The target is a glyoxalase/bleomycin resistance/dioxygenase superfamily protein from the Brucella/Ochrobactrum group.

Target sequence: MNIIAHVEIPVTDIDRAIAFYSDVFRVGFGKIAEIHGNRMAYFPFEEGKEGASCALAEGEVYVPTVNGAIIYFSVTDIDAVIARATAIGSDLLFPKTALPDGGFVAEILDSEGNRIAIQQL

Starting antibody Fv, each chain numbered sequentially: VH: QVQLQESGPGLVKPSETLSLTCTVSGFSKKLNAVHWVRQAPGKGLEWLGVISGNGNSDYNTPFTSRLTISVDTSKNQFSLKLSSVTAADTAVYYCARFPPTDEHHWGQGTLVTVSS VL: EIVLTQSPDFQSVTPKEKVTITCRASQSVDNFLHWYQQKPDQSPKLLIKHADELVSGIPSRFSGSGSGTDFTLTINSLEAEDAATYYCQQTDDIPFTFGQGTKLEIK

In silico complex, binder last:
Amino acid sequence: MNIIAHVEIPVTDIDRAIAFYSDVFRVGFGKIAEIHGNRMAYFPFEEGKEGASCALAEGEVYVPTVNGAIIYFSVTDIDAVIARATAIGSDLLFPKTALPDGGFVAEILDSEGNRIAIQQL
Amino acid sequence: QVQLQESGPGLVKPSETLSLTCTVSGFSKKLNAVHWVRQAPGKGLEWLGVISGNGNSDYNTPFTSRLTISVDTSKNQFSLKLSSVTAADTAVYYCARFPPTDEHHWGQGTLVTVSS
Amino acid sequence: EIVLTQSPDFQSVTPKEKVTITCRASQSVDNFLHWYQQKPDQSPKLLIKHADELVSGIPSRFSGSGSGTDFTLTINSLEAEDAATYYCQQTDDIPFTFGQGTKLEIK
């Protein structure tokens, strides 16, 4: 059993974050949900597929940081993702780097100030 | 409010280097990228390239050997240099920002004429 | 490189009539297709973003539709000030590209 069940990415402006993640990762979000005074936007999630559920979370306790846990986003074309991020002003924090087993990783700054990672296996 | 202003010489001799500066003011500190686009007289719009605030850049393929886009973060200035110019490089040059939000801004443009 | 082909290249139109301008992409750009208006000696002005989202401050007579490869800009009741050149732009993949433009004149 993979023990990570759900991830929340802290954001200060959820509409800005939705625009960033939609543009860079080409994912859609549903309506913003309000849960215990916090605003949440959920990434697409399919039960039975690999990975944990994930949401962008706006609220008092959700403070973006470059020094937190690093979320790895799986992509099919890391060069395209890096290019789209550059085009909207996301800083490339760790350049595209080959992995020993044949994939690639990179790290970028999201719209909120989080360090996030991109992997192509 | 974000504003962009292009500046530089309006006349450049063939074979020399075209050099322009885009000064950005009123900006947010996050997601800071500047695009360069040009438009030859009576023609359409041509994307040249982009640079992020920390210097990561991408260029349109025909320009990769002649074009350099750079940033001076201390002055909020973005620069374009196009080497070995010909009359075909005569155009209005724009800098622009294309953020994911509705804050979509273009400079006023500056005409650069390549002539002997 | 993604090529955007606009149609028509030129159109002369009577005020109050409906105008339709099309943009066809050489490959899918999903909804990363935008429409600009440019008047002589002015910078391009964004009208529609992401195929169908009207930009704040743009008159509601402008609308956009389409996804993938086929997109349409519509002006539902032409005003005299709408005489301009219109461009589509894709931001799906670098290099970003523009259509060749559609020049709209008033009869």
């Amino acid at each position: 059993m993979n023990i990570i069940a759900h991830v929340e990415i802290p954001v200060t402006d959820i509409d800005r974050a939705i625009a960033f993640y939609s543009d860079v990762f080409r994912v859609g979000f549903g309506k913003i949900a309000e849960i215990h005074g916090n605003r949440m936007a959920y990434f697409p999630f399919e039960e039975g597929k690999e990975g944990a559920s994930c949401a962008l979370a706006e609220g008092e306790v959700y403070v973006p940081t470059v020094n937190g846990a690093i979320i790895y986003f799986s992509v099919t074309d890391i060069d395209a993702v890096i290019a789209r991020a550059t085009a909207i002003g996301s800083d490339l924090l760790f350049p595209k780097t080959a992995l020993p087993d044949g994939g690639f990783v990179a790290e970028i700054l999201d719209s909120e100030g989080n360090r996030i990672a991109i992997q192509q296996l | 409010q974000v504003q962009l202003q292009e500046s530089g010489p309006g006349l450049v001799k063939p074979s020399e280097t075209l050099s322009l500066t885009c000064t950005v003011s009123g900006f947010s500190k996050k997601l800071n990228a500047v695009h360069w686009v040009r438009q030859a007289p009576g023609k359409g719009l041509e994307w040249l390239g982009v640079i992020s605030g920390n210097g990561n850049s991408d260029y349109n393929t025909p320009f990769t050997s002649r074009l350099t886009i750079s940033v001076d973060t201390s002055k909020n200035q973005f620069s374009l240099k196009l080497s070995s110019v010909t009359a075909a490089d005569t155009a209005v040059y724009y800098c622009a920002r294309f953020p994911p939000t509705d804050e979509h801004h273009w400079g006023q443009g500056t005409l650069v004429t390549v002539s002997s | 490189e993604i090529v955007l082909t606009q149609s028509p290249d030129f159109q002369s139109v009577t005020p109050k009539e409906k105008v339709t301008i099309t943009c066809r992409a050489s490959q899918s750009v999903d909804n990363f297709l935008h429409w600009y208006q440019q008047k002589p000696d002015q910078s391009p002005k964004l009208l529609i973003k992401h195929a169908d989202e009207l930009v704040s401050g743009i008159p509601s007579r402008f609308s956009g539709s389409g996804s993938g490869t086929d997109f349409t800009l519509t002006i539902n009741s032409l005003e005299a000030e709408d005489a301009a050149t219109y461009y589509c732009q894709q931001t799906d993949d670098i290099p970003f590209t523009f259509g060749q433009g559609t020049k709209l004149e008033i009869k």

All structures and binding outcomes here are computed predictions, not laboratory measurements.

Does binding rise after heavy S52M and light I94Y?

Prediction: No, it falls sharply. In the starting design, heavy S52 grazes target T86, S90 and D91, while light I94 rests against target A83. Both replacements are larger and may crowd the interface, but the candidate cannot be placed reliably, and neither substitution can be singled out.

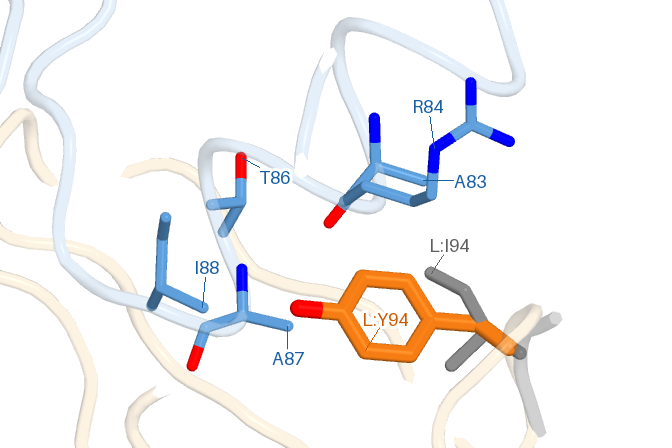
Light I94Y overlaid on the earlier pose near target A83 and A87, with the old side chain gray, the new one orange and target residues blue. Only one of the repeated predictions is pictured each time, with dashes for its possible hydrogen bonds; the text counts only contacts that most of the models share.

Do heavy L31K and N54I cost us anything in binding?

Prediction: Yes, a great deal. Heavy L31 nestles against target F20, G89, S90 and S111, and heavy N54 hydrogen-bonds to target D91 and the L92 backbone. The new contacts are uncertain, but lysine brings charge to a partly nonpolar patch, and isoleucine's side chain cannot hydrogen-bond.

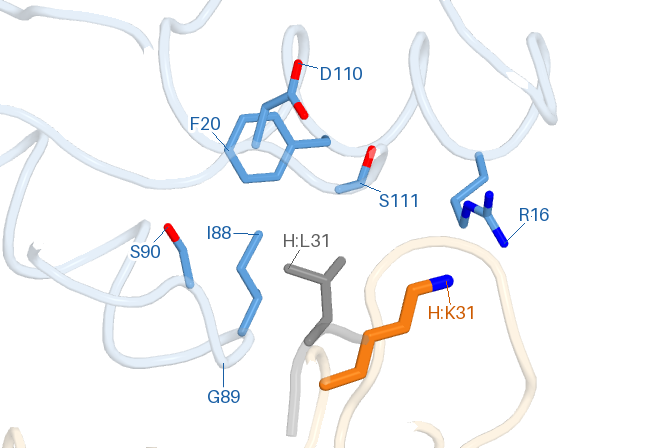
Heavy L31K near target F20, G89, S90 and S111.

Does the candidate with heavy A33Q and G53H lose affinity?

Prediction: Yes, much is lost. Heavy A33 skims target T86 through G89, and heavy G53 brushes target D91. These tiny residues may allow a close approach that larger ones obstruct, though no dependable pose emerges to confirm this.

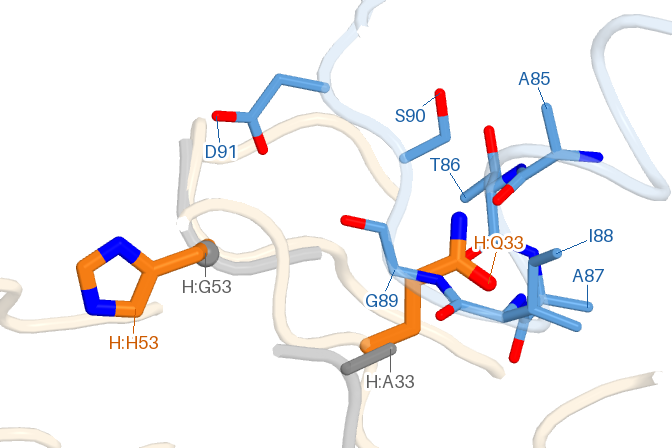
Heavy A33Q and G53H overlaid on the earlier pose beside target A85 through D91.

What do heavy S52K and light T91E do to the strength of the complex?

Prediction: They weaken it greatly. Heavy S52 lies near target T86, S90 and D91, and light T91 just reaches target R26. The new charges look complementary to target D91 and R26, yet the candidate finds no convincing placement. As with methionine, heavy position 52 may lack room.

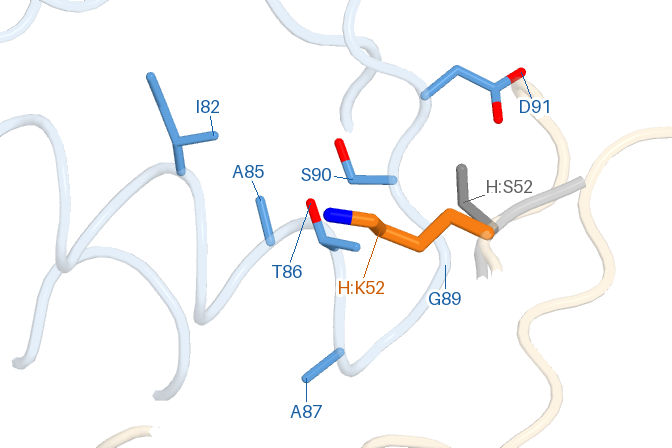
Heavy S52K overlaid on the earlier pose near target T86, S90 and D91.

Is binding higher after heavy H35I and N56L?

Prediction: No, it is far lower. Heavy H35 hydrogen-bonds to the backbone of target A87, and heavy N56 to target T86. The candidate's pose is unresolved, but neither hydrocarbon side chain could supply those bonds.

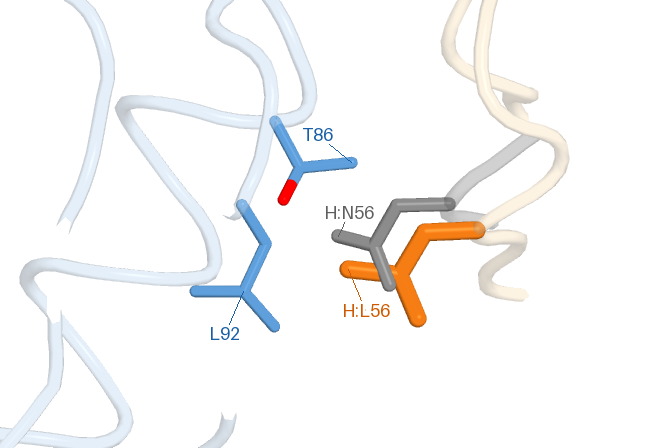
Heavy N56L near target T86 and L92.

Is there a binding cost to heavy P99G and light F32Y?

Prediction: No, binding improves, and this candidate replaces the starting design as the incumbent. Heavy position 99 has no lasting target contact before or after, and light Y32 lies against target D23 and R26 just as phenylalanine does. The contacts do not explain the gain.

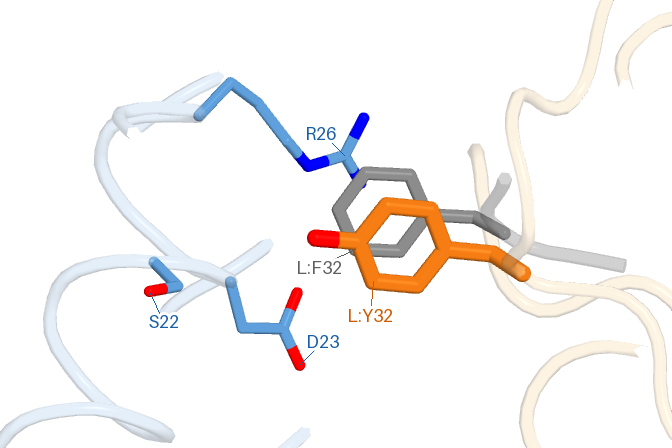
Light F32Y beside target S22, D23 and R26.

Does the heavy D58Y candidate lose affinity?

Prediction: No, it gains substantially and becomes the incumbent. Aspartate hardly reaches target A83 and T86, whereas tyrosine packs against both. This lone substitution earns the credit, probably because a broad ring covers this helix face better than a short, charged side chain.

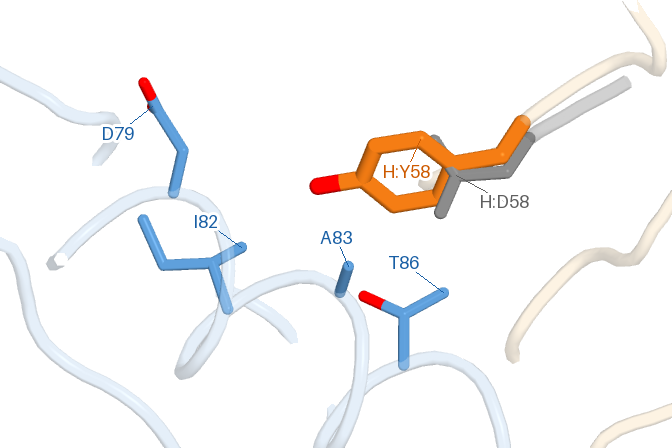
Heavy D58Y near target A83 and T86.

How does heavy N56G affect the strength of the complex?

Prediction: It weakens it. Asparagine hydrogen-bonds to target T86 and leans on T86 and L92, while glycine keeps only a glancing contact with T86. Light Y32 gains a hydrogen bond to the target S22 backbone, apparently too little to compensate.

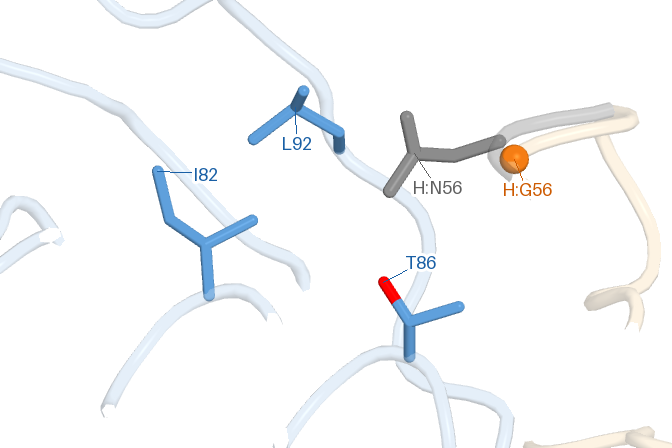
Heavy N56G near target I82, T86 and L92.

Does binding rise with heavy K30Y and T101G?

Prediction: Yes, it rises, and both substitutions join the incumbent. Heavy Y30 settles against target L109, S111, E112 and G113, a patch that lysine only skirts. Heavy G101 trades threonine's contact with target R16 for a backbone hydrogen bond to target D23, which also gains one from light Y32. Either the wider packing or the new bonds could account for the improvement.

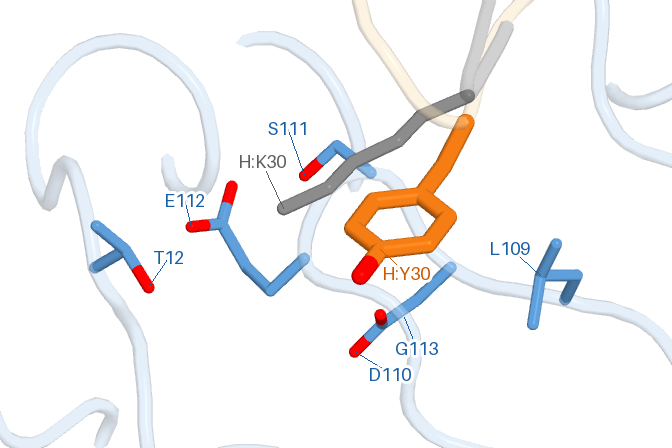
Heavy K30Y beside target L109 through G113.

Do heavy A33V and Y58A cost us any binding?

Prediction: Yes, the loss is large. Heavy A58 gives up the ring's packing against target A83 and T86. Heavy V33 presses on target I88 and G89, replacing alanine's faint contacts. Despite some new packing nearby, hydrogen bonds from heavy N32 to target G89 and heavy G53 to target D91 disappear. Losing the ring probably hurts, and valine may also displace its neighbours.

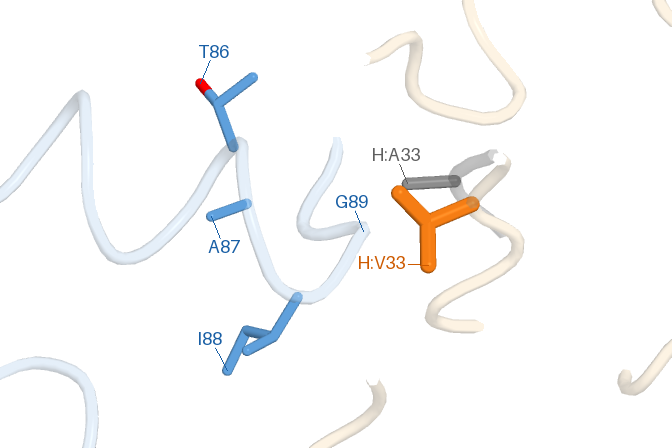
Heavy A33V beside target T86 through G89.

Does the candidate carrying heavy H35F and light D92M lose affinity?

Prediction: Yes, it drops steeply. Heavy F35 still touches target A87 but lacks histidine's bond to its backbone. Light M92 loses aspartate's salt bridge and backbone hydrogen bond to target R26, and the bond between light Y32 and target D23 also goes. Nonpolar contact seems a poor replacement for these polar pairings.

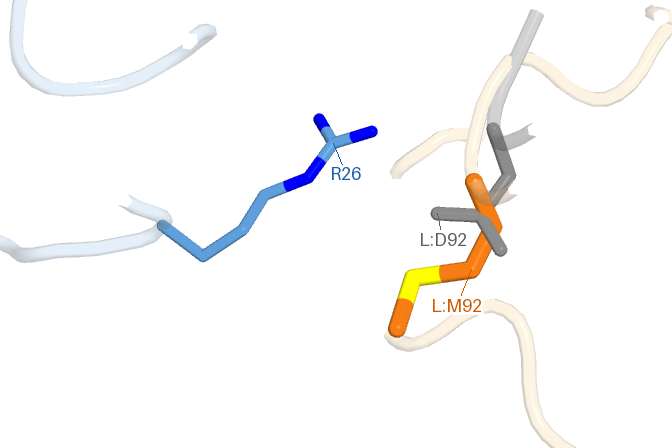
Light D92M beside target R26.

What do heavy N32Y and G101L do to the strength of the complex?

Prediction: Nothing notable, so the incumbent stays. Heavy position 32 keeps its bond to target G89, plausibly because it joins backbone to backbone. Heavy L101 exchanges glycine's bond to target D23 for packing against target R16 and A19, while heavy L31 gains target R16 and loses G89 and S90. These changes may roughly cancel.

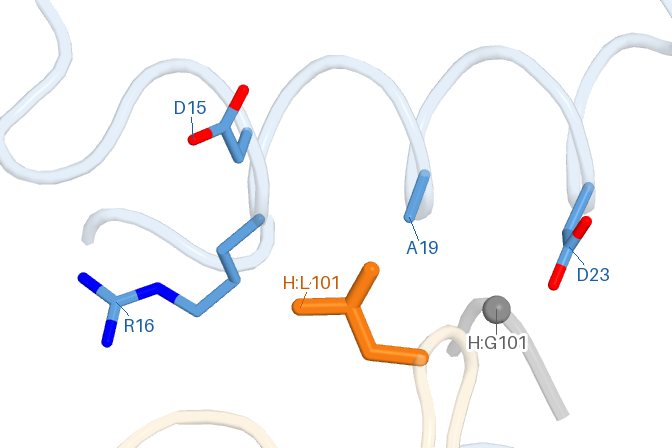
Heavy G101L near target R16, A19 and D23.

Does binding increase after heavy N54R and Y58I?

Prediction: No, it falls. Heavy R54 keeps contact with target D91 and reaches L93, but lacks asparagine's bond to the target L92 backbone. Heavy I58 still covers target A83 and T86. Heavy G53 and N56 lose their respective bonds to target D91 and T86, suggesting a disturbed hydrogen-bond network.

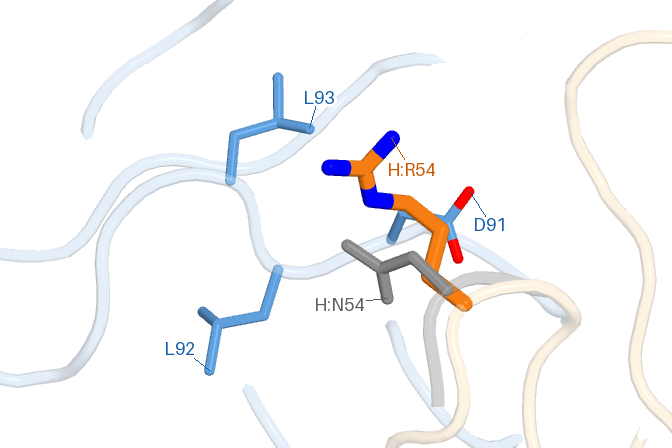
Heavy N54R beside target D91, L92 and L93.

Do heavy A33R and light Y32E carry a binding cost?

Prediction: Yes, a severe one. Heavy A33 lightly touches target T86, A87 and G89, while light Y32 bonds to target D23 and rests on R26. With no trustworthy pose, the causes are inferred: arginine may not fit, and glutamate may repel target D23.

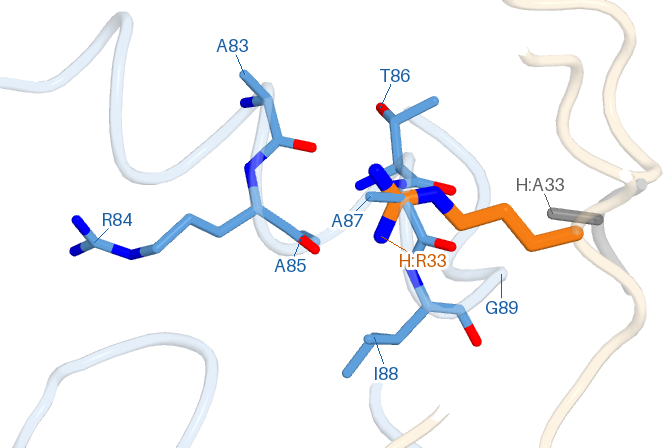
Heavy A33R overlaid on the earlier pose beside target A83 through G89.

Does the heavy L31I candidate give up affinity?

Prediction: No, affinity is about the same, and the incumbent is kept. Isoleucine meets target F20, G89, S90 and S111 as leucine does, consistent with their similar size and hydrophobicity.

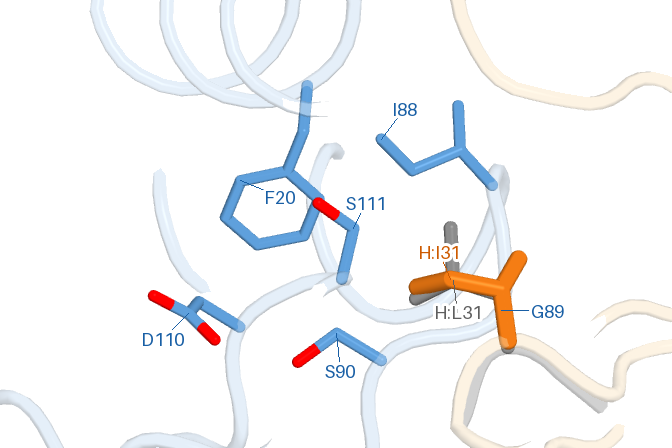
Heavy L31I near target F20, G89, S90 and S111.

The best design overall carries heavy K30Y, D58Y, P99G and T101G with light F32Y, and is predicted to bind far better than the start.

Final sequence: VH: QVQLQESGPGLVKPSETLSLTCTVSGFSKYLNAVHWVRQAPGKGLEWLGVISGNGNSYYNTPFTSRLTISVDTSKNQFSLKLSSVTAADTAVYYCARFGPGDEHHWGQGTLVTVSS VL: EIVLTQSPDFQSVTPKEKVTITCRASQSVDNYLHWYQQKPDQSPKLLIKHADELVSGIPSRFSGSGSGTDFTLTINSLEAEDAATYYCQQTDDIPFTFGQGTKLEIK

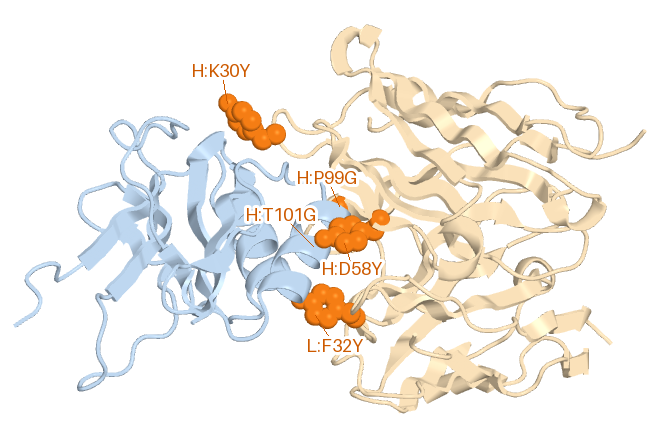
The final complex, with the target pale blue, the binder pale orange and side chains that differ from the start as orange spheres.

For packing, the predictions favor tyrosine at heavy 58, against target A83 and T86, and leucine or isoleucine at heavy 31, beside target F20. Tyrosine also appears to suit heavy 30, over target L109 to G113, and light 32, beside target D23 and R26, although neither is tested alone.

For polar contacts, they favor histidine at heavy 35 for the target A87 backbone, asparagines at heavy 54 and 56 for target D91, L92 and T86, and aspartate at light 92 for target R26. They disfavor making these positions nonpolar, enlarging the small residues at heavy 33, 52 and 53, or putting charge at heavy 31 or light 32. Most of these cautions rest on paired substitutions, so each position's share remains uncertain.